Client: Which surface does my 70-residue minibinder cover? Its target is a bacterial dinitrogenase iron-molybdenum cofactor biosynthesis domain-containing protein.

The target sequence is: MKILITLEKDHVAPRFDLTREVLIAENKGEKVRTVILPRSSPEELCSFILAENVDLVVCGGIEETYYQYLLWKKIRVIDRVIGPAKEVLKRVIENNLKEGEIVK

The starting binder is: GKETITLELNGEKYTVPVEEVKKYAKERGLTEEEAEKVAEELAENISKNKPSRSVLFQEALYFIVTEILQ

Predicted starting complex, target first:
């Protein structure tokens, strides 16, 4: 399972549409990398998500259009998440994260 | 309008001045009008215990959790 978490510094990004940096995790978190995108564009972020064969997106606020697009492409989305990205990743790997959750 | 917003995190209640929320919203580039709307939506949705997919609401909640309550 390949997980993408939107980043703003060390936290999940508050806005999907303004995201320039993402964390990509594979192999139950054993393989983790960050990618800096050329610009903040939700359309380009969605294209990147598809191109990377991401299975699960974890993000903050996301506009309905992009949320439904990702679901239509059979990509799971856990949105409205607030917290440090490393703690959020741990929660995802443990299958212990829900939409709207604030992680310490 | 309201003077404060009350939110509950992990069973504990926090009170945040509306002016602090608007101040932080404007620092992030929102207009006075947008900051006022964000503060109203946050207060209304919290008091009604109503989830919201509004990105402005999520950004305001982010400010409260990461900038104000820290």
């Amino acid at each position: 399972m390949k997980i993408l978490i939107t980043l703003e510094k060390d936290h999940v990004a508050p806005r999907f549409d303004l995201t320039r940096e993402v964390l990509i995790a594979e192999n139950k978190g054993e393989k983790v990398r960050t990618v800096i995108l050329p610009r903040s564009s939700p359309e380009e972020l969605c294209s990147f998500i598809l191109a990377e064969n991401v299975d699960l997106v974890v993000c903050g606020g996301i506009e309905e259009t992009y949320y439904q697009y990702l679901l239509w492409k059979k990509i799971r989305v856990i949105d409205r998440v607030i917290g440090p990205a490393k703690e959020v990743l741990k929660r995802v790997i443990e299958n212990n994260l829900k939409e709207g959750e604030i992680v310490k | 309008g309201k003077e404060t917003i009350t939110l509950e995190l992990n069973g504990e209640k926090y009170t945040v001045p509306v002016e602090e929320v608007k101040k932080y919203a404007k620092e992030r580039g929102l207009t006075e009008e947008e900051a006022e709307k964000v503060a109203e939506e946050l207060a209304e949705n919290i008091s009604k215990n109503k989830p919201s997919r509004s990105v402005l609401f999520q950004e305001a909640l982010y400010f409260i959790v990461t900038e104000i309550l820290q």

Consultant: It covers a patch made mostly of loops, where the target's nonpolar P14, I82 and I102 lie among charged residues such as R15 and R80. Every structure and binding outcome here is computed rather than measured. Each variant is compared with the parent sequence, the best design so far.

Client: How does P51Q+E59Q bind compared with the start?

Consultant: About equally in the prediction, so neither replacement is kept. Binder position 51 still only grazes target R80. In helix 3, Q59 trades a salt bridge with target R15 for a hydrogen bond, while binder Y62 gains one to target E8, perhaps compensating.

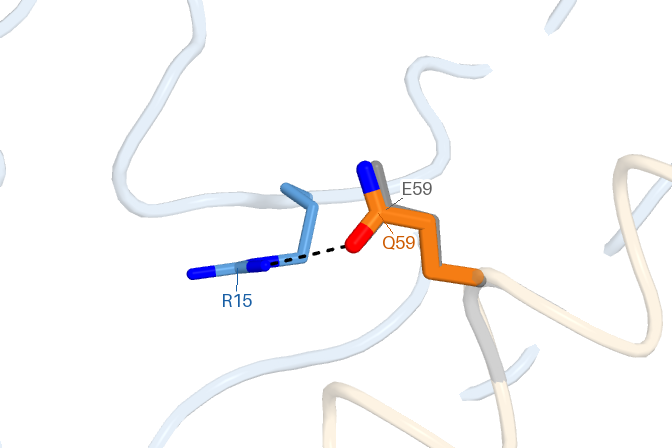
E59Q beside target R15, with the old side chain gray, the new one orange and the target blue. Dashes in these pictures mark polar contacts in a single prediction; the text follows the consensus of the predictions, so the two can differ.

Client: Would L61Y make a stronger or weaker binder?

Consultant: Weaker, by prediction. The binder's L61 rests against target I82 and I102, and a larger, polar-tipped ring may fit poorly there. The variant has no reliable modelled placement to confirm that.

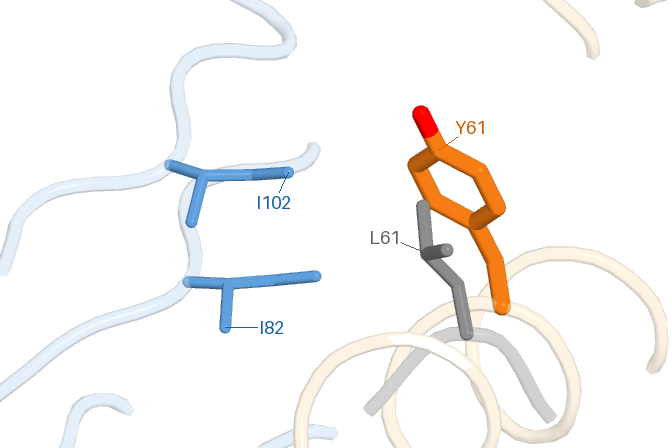
L61Y with target I82 and I102.

Client: Would V55L+E59I bind more weakly or more strongly?

Consultant: More weakly, the prediction suggests. Binder V55 nestles against target R15, G61, I62 and E63, while binder E59 pairs with R15. Isoleucine cannot keep that salt bridge, but the new arrangement is uncertain and either replacement could be responsible.

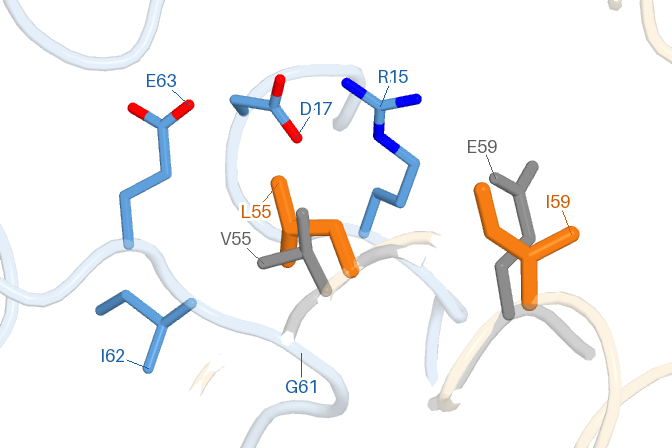
V55L+E59I with target R15, D17, G61, I62 and E63.

Client: Does P51S+V55I+Q58H count as a gain in binding?

Consultant: No, it is predicted to be neutral, so the parent sequence stays. The binder's H58 keeps target G61 and R80 and adds P14, G60, V81 and I82. Its I55 loses target R15, and its S51 remains peripheral. Broader contact need not mean improvement.

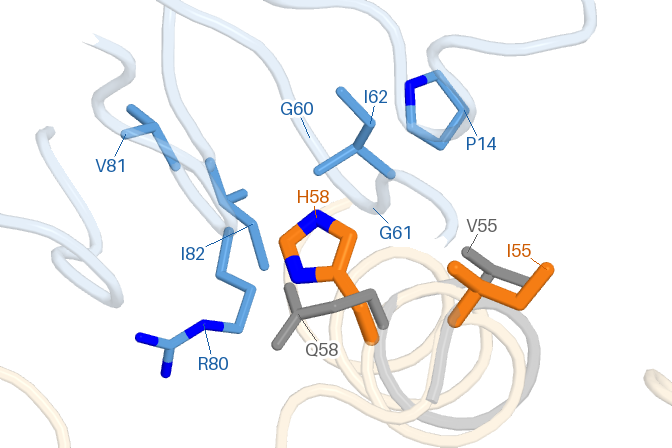
Q58H+V55I with target P14, G60, G61, I62, R80, V81 and I82.

Client: How does Q58Y+T66Y compare?

Consultant: It is predicted to bind far more weakly. Binder Q58 lies against target G61 and R80, and binder T66 skims target H11 and I82. Two added rings may crowd helix 3, though the complex is too uncertain to show how.

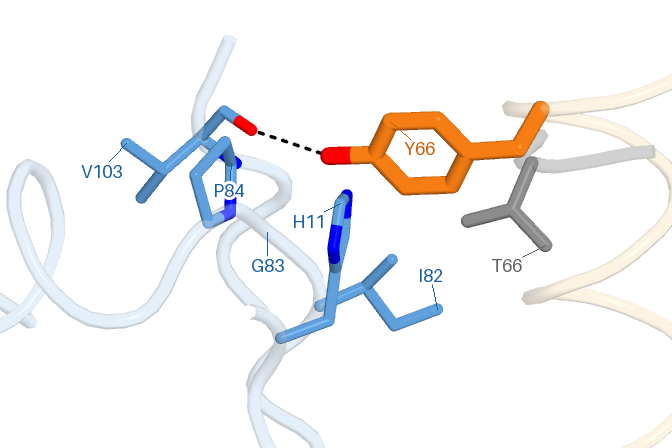
T66Y with target H11, I82, G83, P84 and V103.

Client: Would you call N10W stronger or weaker?

Consultant: Stronger in the prediction, and it becomes the parent sequence. In this binder loop, asparagine hardly reaches target K104. Tryptophan lies across target I102, V103 and K104 and hydrogen-bonds to the I102 backbone. That apparently outweighs losing the salt bridge from binder R28 to target E8.

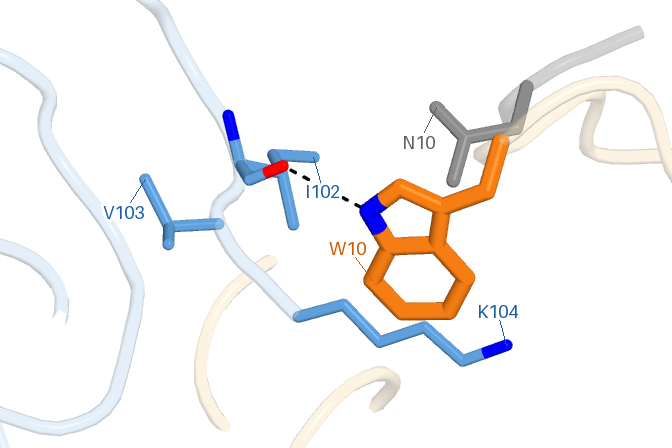
N10W with target I102, V103 and K104.

Client: Which way would S52P+T66V move binding?

Consultant: Toward stronger predicted binding, so both carry forward. Binder V66 settles against target H11, which threonine only brushes. Binder P52 makes no lasting contact but may stiffen the loop before helix 3. The binder's R28 also regains its salt bridge, and its Q58 hydrogen-bonds to the target's R80 backbone.

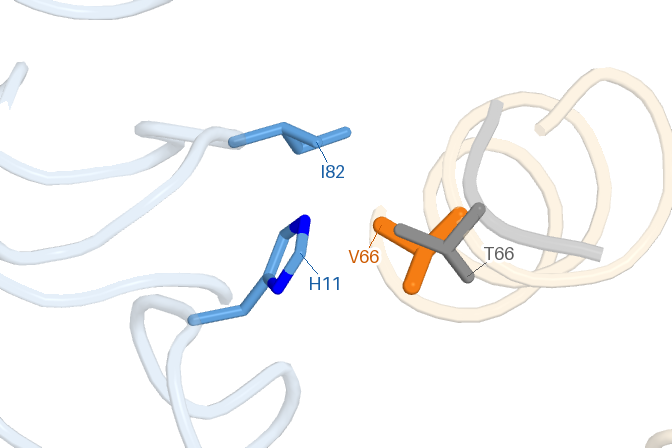
T66V with target H11 and I82.

Client: Is V55L alone a gain-of-binding variant?

Consultant: No, it is predicted to lose binding. Leucine keeps valine's contacts with target R15, I62 and E63 and adds G61. The contacts don't explain the loss, though valine's compact shape may simply fit better.

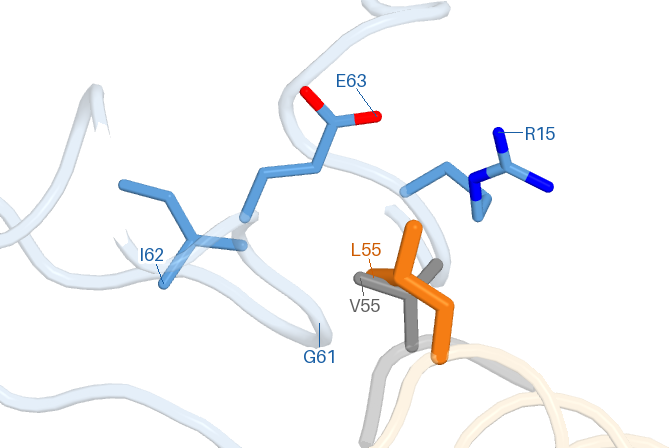
V55L with target R15, G61, I62 and E63.

Client: How does V55W bind relative to the parent sequence?

Consultant: Far more weakly, as modelled. Tryptophan touches target R15 and E63 and hydrogen-bonds to E63, but loses I62. The ring is probably too bulky to sit where valine does.

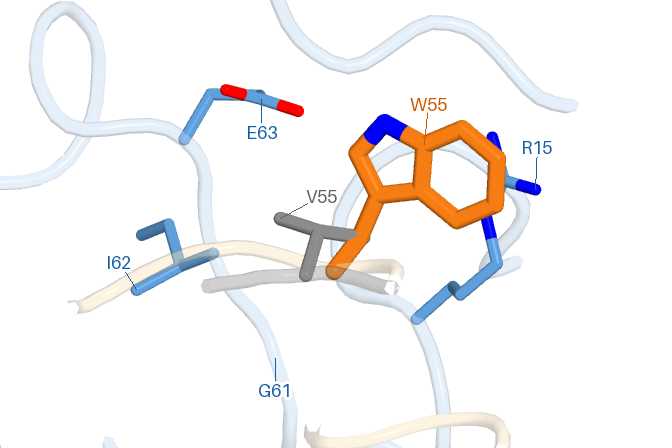
V55W with target R15, G61, I62 and E63.

Client: Is R28N+V65M stronger or weaker?

Consultant: Much weaker, by prediction. In binder helix 1, N28 gives up the salt bridge to target E8. Binder M65 still meets target I82 and I102, but binder W10 loses its hydrogen bond to I102. Methionine might disturb that corner, although the two effects cannot be separated.

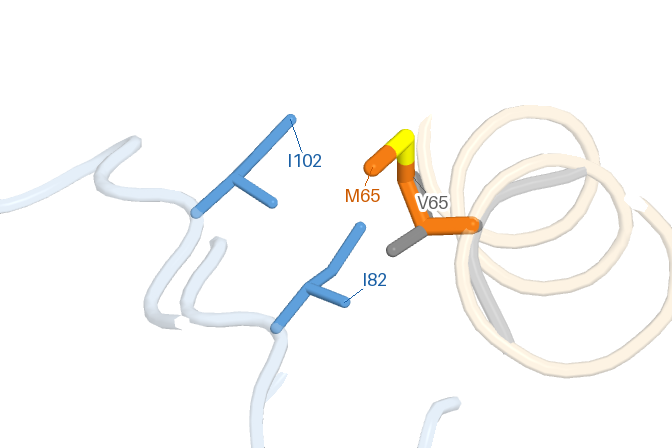
V65M with target I82 and I102.

Client: Would R28G+V55M weaken or strengthen binding?

Consultant: It is expected to weaken it greatly. Glycine removes the bridge to target E8 and may loosen helix 1. Methionine, like leucine, adds target G61 to valine's contacts and may likewise be too long. Either could contribute.

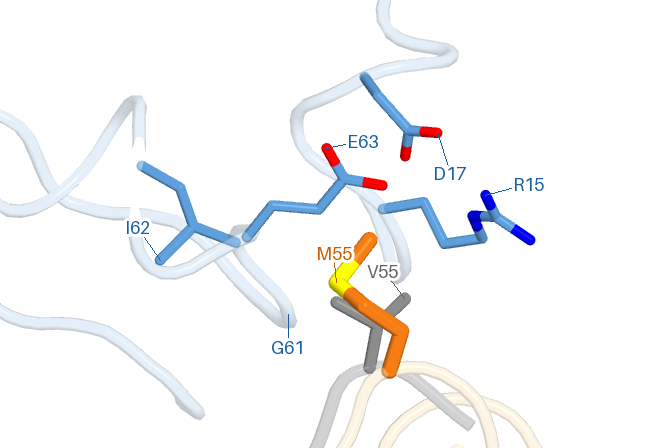
V55M with target R15, D17, G61, I62 and E63.

Client: Should F57A+Q58M+Y62W be considered a gain?

Consultant: Yes, a predicted gain, and all three join the parent sequence. Binder W62 keeps target P14 and I82, adds E8 and hydrogen-bonds to the V12 backbone. Binder M58 loses glutamine's hydrogen bond but reaches target I82 as well as G61 and R80. Position 57 has no stable contact either way.

Elsewhere, binder P51 settles against target R80 and G100, while binder R28 loses its bridge and binder R53 leaves target Y67. Fuller nonpolar coverage may explain the gain, but no single replacement can be credited.

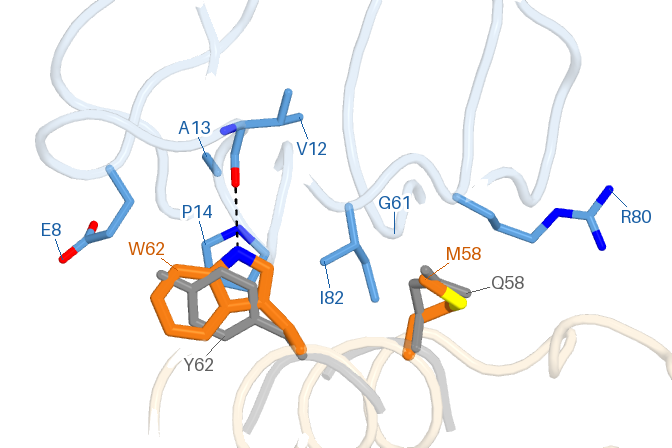
Y62W+Q58M with target E8, V12, A13, P14, G61, R80 and I82.

Client: How does P52S compare?

Consultant: Its predicted binding is far weaker. Both residues merely skim target R80, so contacts offer no explanation. Proline restricts the backbone, and I infer that it holds this binder loop in a useful shape.

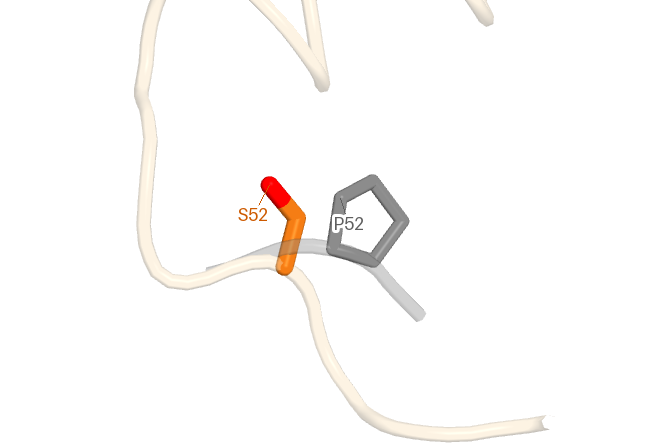
P52S, with no target residue near enough to be drawn.

Client: Would L9F+M58I+V66I be stronger or weaker?

Consultant: Weaker, as computed. Binder F9, in strand 1, keeps target I102, and binder I66 adds target I82 to H11. Binder I58 exchanges target I82 for G60, while binder P51 loses its packing against target R80. Methionine's flexible reach may matter, but this variant doesn't isolate it.

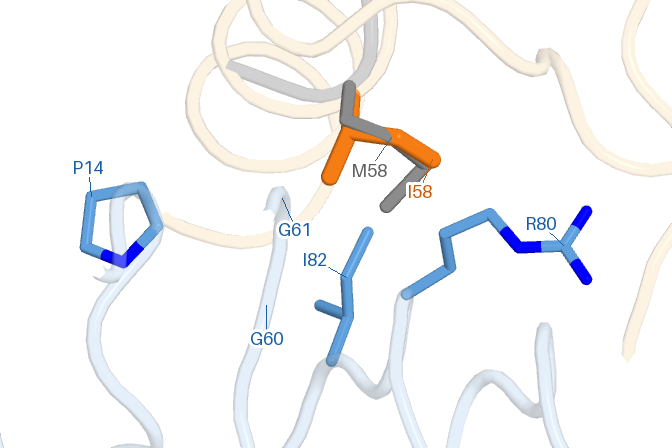
M58I with target P14, G60, G61, R80 and I82.

Client: Would W10G bind less tightly or more?

Consultant: Less tightly, the prediction says. Glycine loses the contacts with target I102, V103 and K104 and the backbone hydrogen bond, supporting the idea that tryptophan anchors this loop.

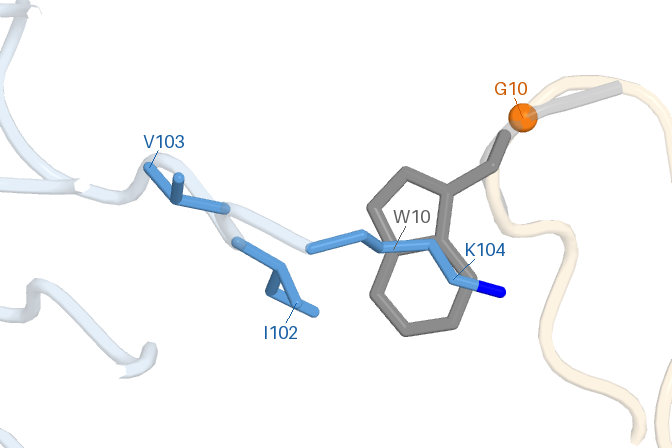
W10G with target I102, V103 and K104.

Client: Does Q70H gain binding?

Consultant: No, predicted binding is about the same, and it isn't kept. The binder's terminal glutamine scarcely reaches target H11, and histidine finds no steady partner, so little seems to be at stake.

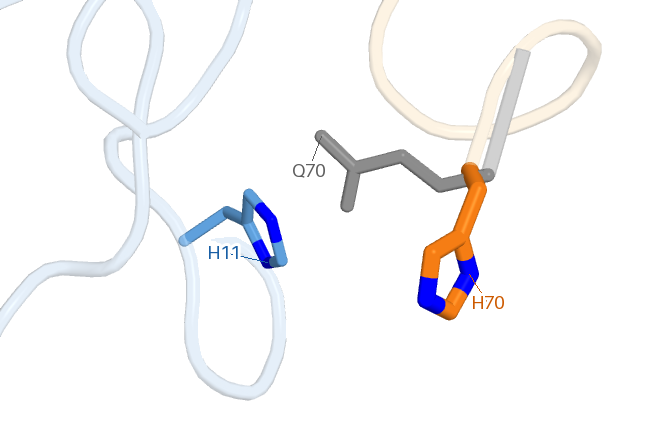
Q70H with target H11.

Client: How does L56E bind compared with the parent sequence?

Consultant: More tightly in the prediction, so it is kept. Both residues, in helix 3, only graze target R15, so direct contacts don't account for it. An added negative charge near that arginine may help at a distance.

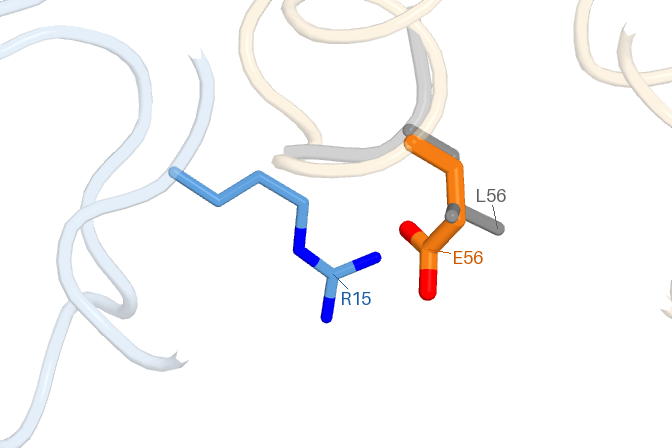
L56E with target R15.

Client: Which design is best overall?

Consultant: The one carrying N10W+S52P+L56E+F57A+Q58M+Y62W+T66V. It is predicted to bind far better than the start, with a confidently modelled interface.

Its sequence is: GKETITLELWGEKYTVPVEEVKKYAKERGLTEEEAEKVAEELAENISKNKPPRSVEAMEALWFIVVEILQ

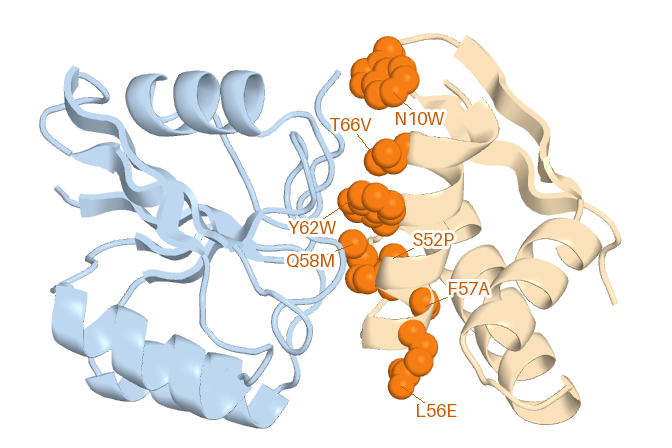
The final complex, with the target pale blue, the binder pale orange and side chains that differ from the start as orange spheres.

Client: What does this target want from a binder?

Consultant: The predictions favor a largely nonpolar face on helix 3. The binder's M58, L61, W62 and V65 surround target I82, and its V66 meets target H11. Binder L9 and W10 cover target I102, and both tryptophans combine broad packing with a hydrogen bond to the target's backbone.

They also favor proline at binder position 52, compact valine at 55, and glutamate at 56 near target R15. Binder R53 and E59 form salt bridges with target D79 and R15, respectively, though glutamine at 59 and isoleucine at 55 each appear tolerated in combination with other replacements.

In the binder, the predictions argue against leucine or tryptophan at 55, tyrosine at 61, and giving up W10 or P52. Replacing R28, or introducing methionine at 55 or 65 or tyrosine at 58 or 66, also deserves caution, although that evidence comes only from combined replacements.